The target is a nonstructural protein from Microviridae sp.

Target sequence: MKLRIYTVYDSKAEAFLPPFNAGNDALAVRSCADCLKEDTHPFARHPDDYTLFKLGEWDDTTAVYELVTPPRNLGIIGSFGDPVDSIHRIVPMKGAA

Starting minibinder sequence: SEFEELFAYAESLVDDYERTGDLEAFRRSAEELKRRIERSGVSDSEKRILLNYLDYQLRLAAS

Backbone model:
């Protein structure tokens, strides 16, 4: 079986969180997006501070990592969810570009 | 699941862009995928994830 390995970069701490596994990229993204539904979760409180990266795969029959170099940026976690923020709908980042 | 399939397809568009550098092809393919996502059977929150992923990756590509 191949496990997919992910981590989250905390731009405020300037460090990566401990890595975690998921079945695939879509499921890793959804797990992070689910954290946005919890008002007290750091991802929900600071939606621009955390970025999800894919590190690679690990094969449990050979113990071999197949790493992606550099880690694959899957996106800022705040961008995955469905935060109810009518201000963002009105000003969608046009001026930030 | 359909969500997993759509997400993998979105990732393939990013992979294609990384190989070719063709931003306009990426934009065009992403717009076509957005329409497929909108008519799909996945949940509204899954649609939001997919659409936001595409927009985020397009912004990275254009930067």
């Amino acid at each position: 079986m191949k496990l997919r390995i992910y981590t989250v970069y905390d731009s405020k701490a300037e460090a990566f969180l401990p890595p975690f596994n998921a079945g695939n990229d879509a499921l890793a993204v959804r797990s992070c997006a689910d954290c946005l539904k919890e008002d007290t979760h750091p991802f929900a409180r600071h939606p621009d501070d955390y970025t999800l990266f894919k590190l690679g795969e690990w094969d449990d029959t050979t113990a071999v990592y197949e790493l992606v170099t550099p880690p694959r940026n899957l996106g800022i976690i705040g961008s995955f969810g469905d935060p109810v923020d009518s201000i963002h709908r009105i000003v969608p980042m046009k001026g930030a570009a | 699941s359909e969500f997993e399939e759509l997400f993998a397809y979105a990732e393939s568009l990013v992979d294609d862009y990384e190989r070719t550098g063709d931003l306009e092809a990426f934009r065009r393919s992403a717009e076509e995928l957005k329409r497929r996502i909108e008519r799909s059977g996945v949940s509204d929150s899954e649609k939001r994830i997919l659409l936001n992923y595409l927009d985020y990756q397009l912004r990275l590509a254009a930067s």

All structures and binding outcomes here are computed predictions, not measurements.

## Design 1

Q: Which binds the target more strongly, the F7M/R48V variant or its parent, the starting binder?

A: The parent, by a wide predicted margin. In binder helix 1, Phe7 rests against target Asp25, Ala26 and Val29; in helix 3, Arg48 touches target Asp82. The variant cannot be placed reliably. Losing the rigid aromatic ring may matter, but either mutation could be responsible.

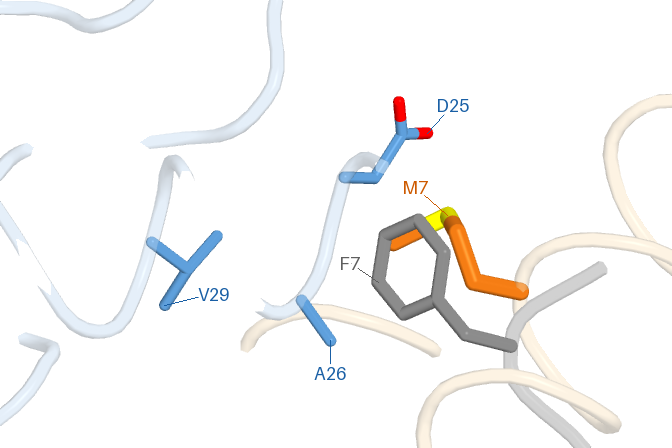
F7M beside target Asp25, Ala26 and Val29, with the old side chain gray, the new one orange and target residues blue. Only one of the repeated predictions is pictured each time, with dashes for its possible hydrogen bonds; a bond that most other predictions lack is treated as absent in the text.

## Design 2

Q: Is E11R/E46D likely to harm binding?

A: Yes, predicted binding is weaker, so the parent stays. Binder Glu11 pairs with target Arg72 but lies near the like-charged Asp25. Arginine reverses this arrangement, leaving a repulsion in place. Binder Asp46, in helix 3, preserves the salt bridge to target Arg30. Elsewhere, binder Glu18 gains a bridge to target Arg72, and binder Arg48 leaves target Asp82.

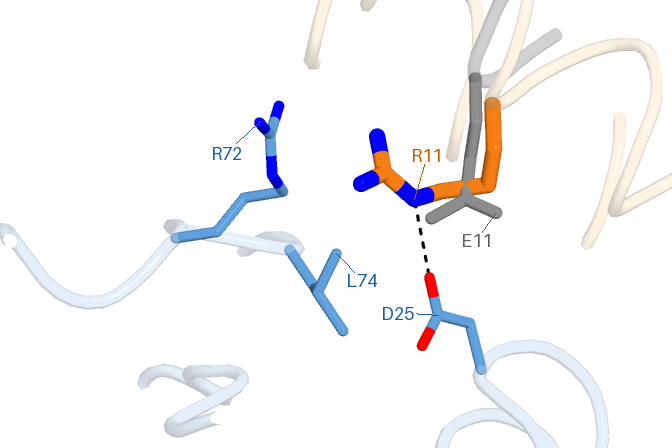
E11R with target Asp25, Arg72 and Leu74.

## Design 3

Q: What is the verdict on E11N/L60A?

A: It is predicted to be strongly detrimental and is dropped. Binder Asn11 hydrogen-bonds to target Asp25 and Arg72 but cannot form a salt bridge. In binder helix 3, Ala60 loses leucine's contact with target Asn73. The lost charge pairing and packing may outweigh the relief from repulsion.

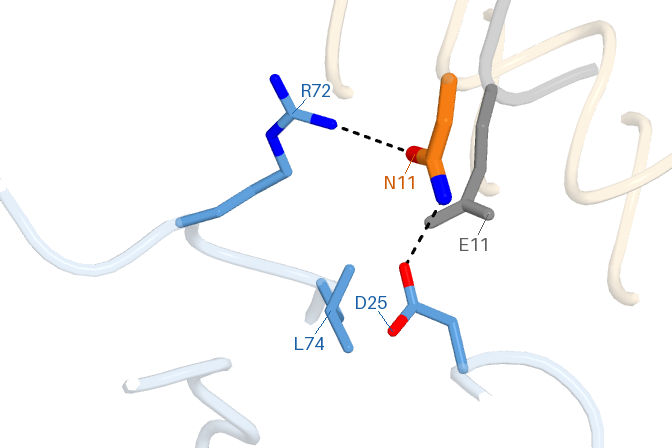
E11N with target Asp25, Arg72 and Leu74.

## Design 4

Q: Is the binder with E11F/D15N/R48A/Y56D weaker or stronger?

A: It is predicted to be much weaker, with no dependable pose, and the parent stands. The mutations remove the charges of binder Glu11 and Asp15, both paired with target Arg72, and truncate binder Arg48. A small acid also replaces binder Tyr56, which covers target Asn73, Gly75 and Ile76. Any of these losses could contribute.

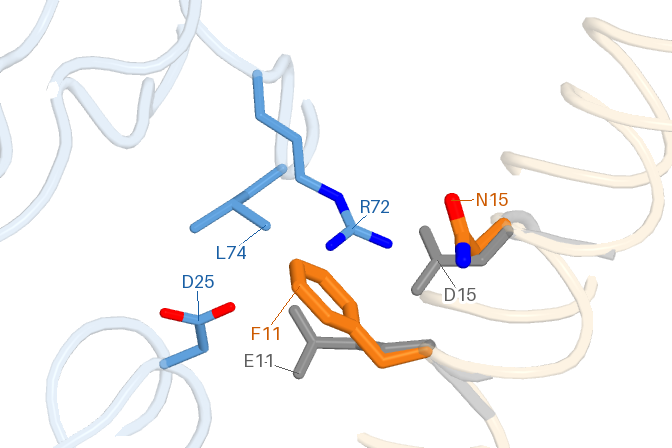
E11F/D15N laid onto the parent's pose, with target Asp25, Arg72 and Leu74.

## Design 5

Q: How would F7I/E11D/E46D/I49K change the interaction?

A: It is expected to weaken it greatly and is not kept. Binder Ile49 packs against target Arg30 and Ala33, so lysine there might meet repulsion. The binder also loses the Phe7 ring and has two acids shortened. With the pose uncertain, the cause stays open.

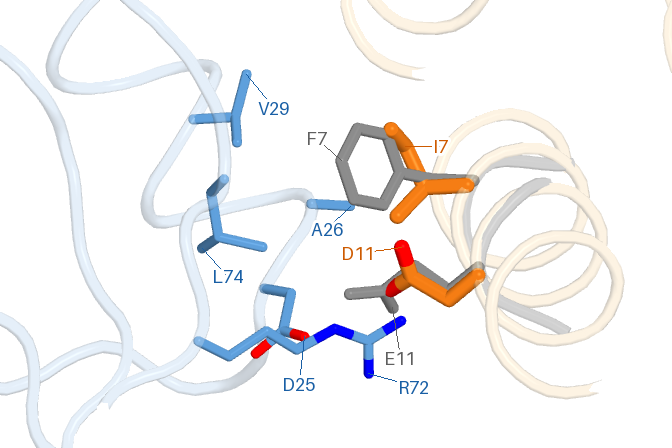
F7I/E11D laid onto the parent's pose, with target Asp25, Ala26, Val29, Arg72 and Leu74.

## Design 6

Q: Which word fits binding by E4L/F7I, stronger or weaker?

A: Weaker, by far, in the prediction, so the parent remains. Binder Glu4 hydrogen-bonds to target Asn24 and touches target Leu27. Leucine's side chain cannot make that bond, and branched isoleucine may fit poorly where the binder's flat Phe7 lies. No reliable pose emerges to test either idea.

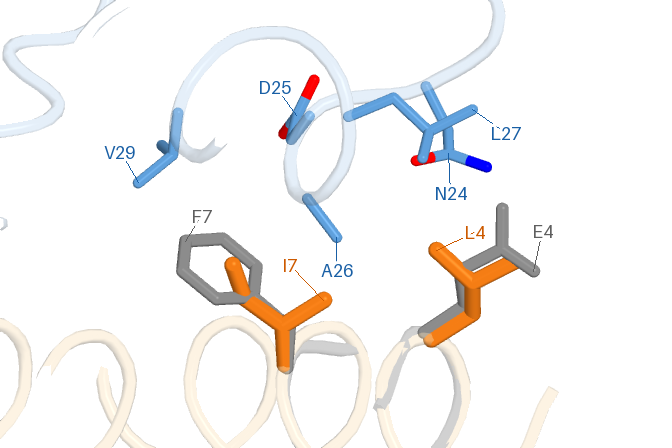
E4L/F7I laid onto the parent's pose, with target Asn24, Asp25, Ala26, Leu27 and Val29.

## Design 7

Q: Rank E4M/Y53E/R59K/L60I against the parent: which binds more strongly?

A: The parent is predicted to bind far more strongly and is retained. The variant's placement is uncertain. Binder Tyr53 lies against target Leu74, a nonpolar neighbor probably ill suited to glutamate. Binder Glu4 and Leu60 also touch the target, whereas Arg59 has no steady partner.

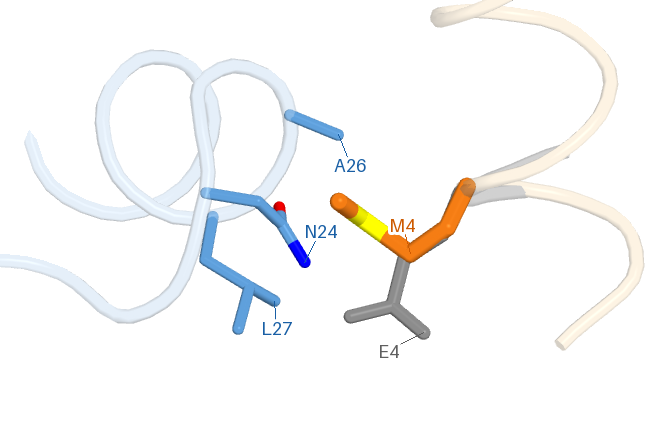
E4M laid onto the parent's pose, with target Asn24, Ala26 and Leu27.

## Design 8

Q: Is F3Y/E46D likely to harm binding?

A: No, it is predicted to help, and this design becomes the parent. In binder helix 1, Tyr3 keeps phenylalanine's packing against target Ala26 and Arg30 and adds a hydrogen bond to the Ala26 backbone. Binder Asp46 still pairs with target Arg30. The added hydroxyl plausibly explains the gain, though neither mutation is tested alone.

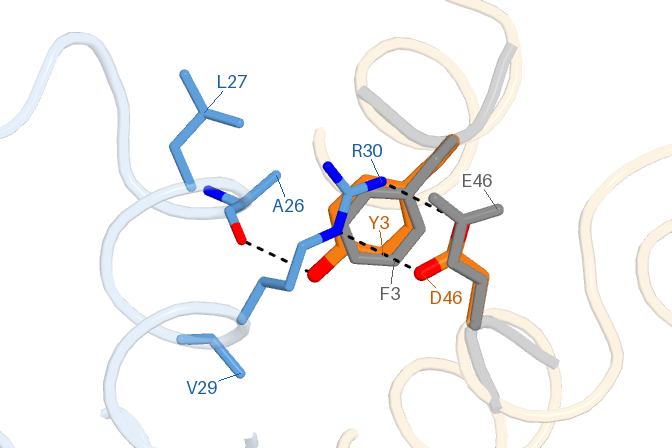
F3Y/E46D with target Ala26, Leu27, Val29 and Arg30.

## Design 9

Q: What is the verdict on F7M/E11T?

A: It is computed to be highly detrimental and is discarded. Binder Met7 touches the same residues as phenylalanine, while Thr11 keeps target Asp25 but loses Arg72. Binder Ile49 leaves target Ala33, and binder Glu18 gains a bridge to target Arg72. These modest shifts do not fully explain so large a drop.

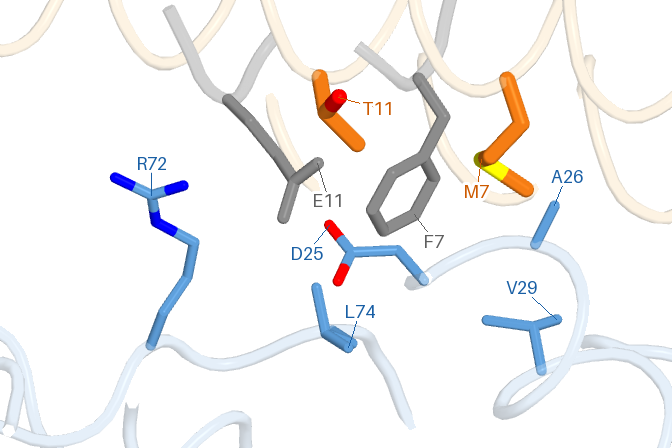
F7M/E11T with target Asp25, Ala26, Val29, Arg72 and Leu74.

## Design 10

Q: Is the binder with E4D/F7Y/D15E/R59M weaker or stronger?

A: Its predicted binding is much weaker and its pose unreliable, so the parent stays. The binder's acids at positions 4 and 15 keep their charge but change length, possibly disturbing bonds to target Asn24 and Arg72. The hydroxyl of binder Tyr7 may also be unwelcome near target Val29.

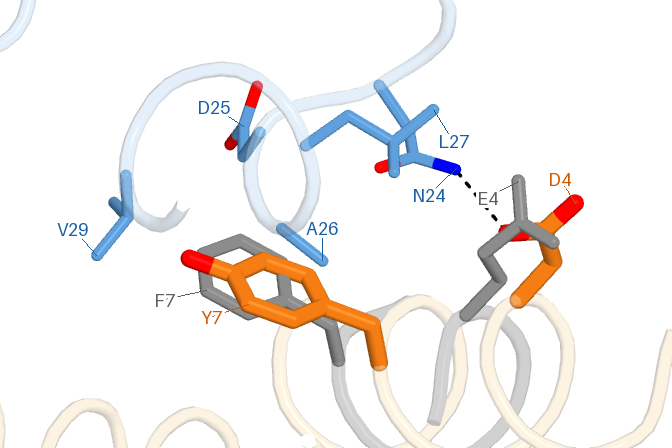
E4D/F7Y with target Asn24, Asp25, Ala26, Leu27 and Val29.

## Design 11

Q: How would Y3F/E4S/F7W/R59K change the interaction?

A: It is predicted to weaken it sharply and is set aside. The binder gives up the Tyr3 hydroxyl, Ser4 may be too short to reach target Asn24, and tryptophan may crowd target Ala26 and Val29. Without a trustworthy pose, these are only inferences.

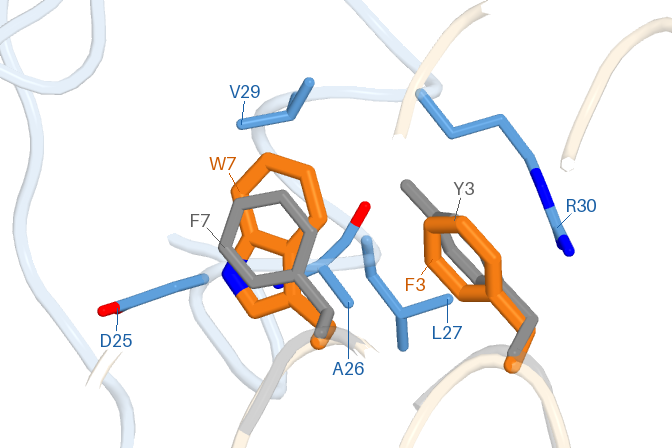
Y3F/F7W laid onto the parent's pose, with target Asp25, Ala26, Leu27, Val29 and Arg30.

## Design 12

Q: Which word fits binding by F7Y/E11H/Y56W/L60I, stronger or weaker?

A: Weaker, by a large computed margin, and the parent holds. Binder Trp56 meets target Leu74 instead of Asn73, Gly75 and Ile76. Nearby, binder Tyr53 loses target Leu74, and binder Gln57 and Ile60 lose target Asn73, suggesting that helix 3 is displaced. Binder Tyr7 cedes target Val29 to binder Ile49. Binder His11 hydrogen-bonds to target Arg72, but the salt bridge from binder Asp15 disappears.

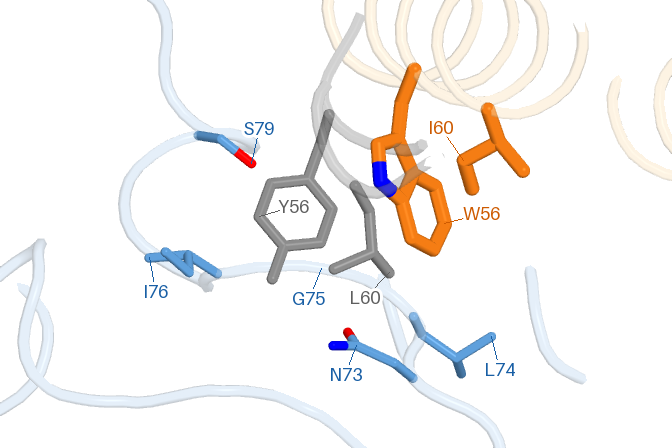
Y56W/L60I with target Asn73, Leu74, Gly75, Ile76 and Ser79.

## Design 13

Q: Which binds more strongly, F7W/I49V/Y53F/Y56F or the parent?

A: The prediction heavily favors the parent, which is kept. The variant finds no convincing pose. It enlarges binder Phe7, trims binder Ile49 and removes both tyrosine hydroxyls facing the target strand around Leu74. Each change looks conservative, and their effects cannot be separated.

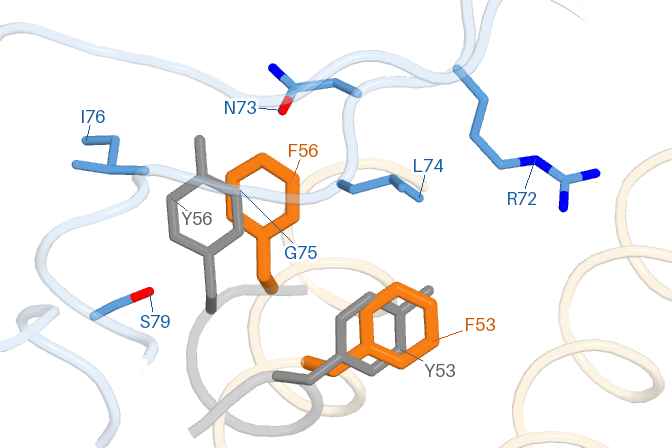
Y53F/Y56F with target Arg72, Asn73, Leu74, Gly75, Ile76 and Ser79.

## Design 14

Q: Is Y3L/D46W/Y53Q/L60N likely to harm binding?

A: Yes, severe harm is predicted, and the design is dropped. Tryptophan cannot replace the salt bridge from binder Asp46 to target Arg30. The binder also loses rings at positions 3 and 53 and the nonpolar Leu60. Charge pairing and packing probably both suffer, although the pose is unresolved.

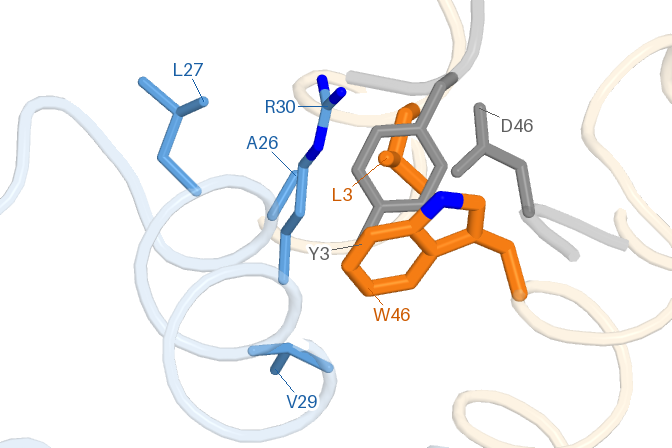
Y3L/D46W with target Ala26, Leu27, Val29 and Arg30.

## Design 15

Q: What is the verdict on S45D/D55S/Y56F/S63Q?

A: It is predicted to be beneficial and becomes the parent. In binder helix 3, Asp45 forms a salt bridge with target Lys37, where serine has no steady contact. Binder Phe56 gives up the hydrogen bond to target Asn73 but packs against it and target Gly75, Ile76 and Val91. The binder's terminal Gln63 reaches target Met93, while binder Ser55 has no steady partner and Glu11 loses its backbone hydrogen bond with target Arg72. The new charge pair and broader packing may together outweigh the lost bonds.

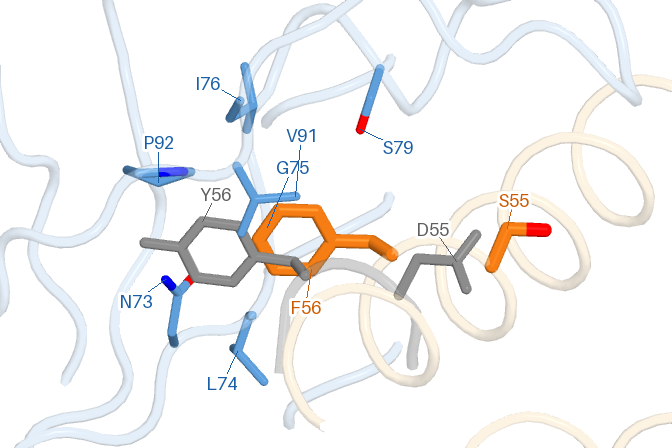
D55S/Y56F with target Asn73, Leu74, Gly75, Ile76, Ser79, Val91 and Pro92.

## Design 16

Q: Is the binder with E18L/R27A/L51K/L58V weaker or stronger?

A: Stronger, according to the prediction, and the mutations are kept. In binder helix 1, Leu18 only grazes target Arg72, giving up a salt bridge. In helix 3, Lys51 lies against target Val84 just as leucine does. Binder positions 27 (helix 2) and 58 have no steady target contact before or after, and binder Asn52 loses its packing with target Ser79. The contacts do not explain the gain.

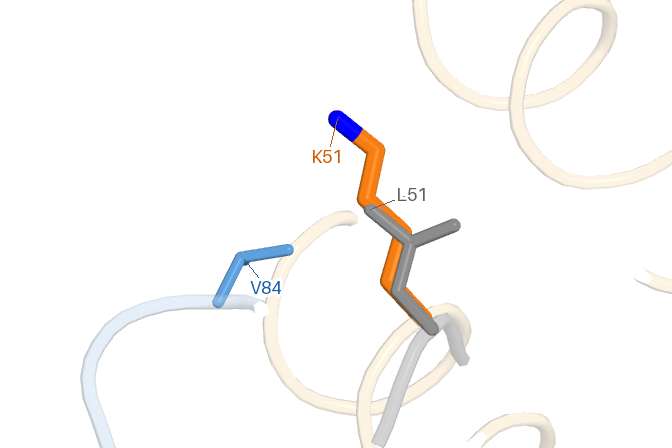
L51K with target Val84.

## What the target favors

Design 16 is the best overall and is predicted to bind far better than the start. It carries F3Y/E18L/R27A/S45D/E46D/L51K/D55S/Y56F/L58V/S63Q.

Final sequence: SEYEELFAYAESLVDDYLRTGDLEAFARSAEELKRRIERSGVSDDDKRILKNYLSFQVRLAAQ

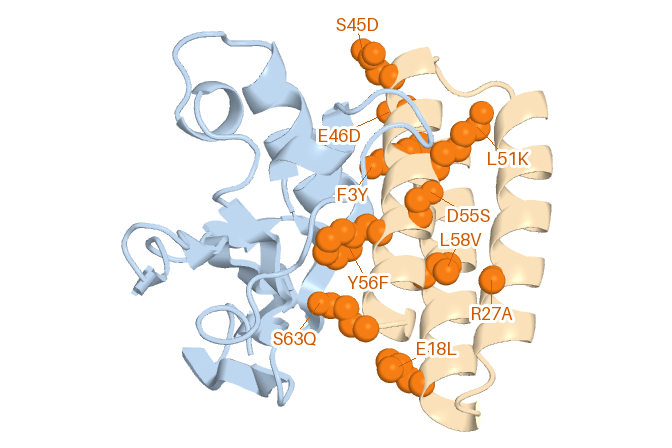
The final complex, with the target pale blue, the binder pale orange and side chains that differ from the start as orange spheres.

In binder helix 1, the predictions favor aromatic rings against the target helix spanning Asp25 to Arg30: tyrosine at position 3 and phenylalanine at 7. They also favor keeping binder Glu4 for target Asn24, binder Asp15 for target Arg72, and binder Glu11 despite its acidic neighbor.

In binder helix 3, they favor aspartates at 45 and 46, opposite target Lys37 and Arg30, and a nonpolar Ile49. Binder Tyr53, Phe56 and Leu60 cover the target strand from Asn73 to Ile76, while the amides of binder Asn52 and Gln57 bond to target backbone. In the final model, binder Lys34, Lys51, Ser55 and Arg59 also engage the target loop containing Val84, Asp85 and Arg89.

The predictions disfavor every design that replaces binder Glu4, Phe7, Glu11, Asp15, Arg48, Ile49, Tyr53 or Leu60, or puts aspartate or tryptophan at position 56. Because all mutations come in groups, these warnings apply most firmly to the combinations tried.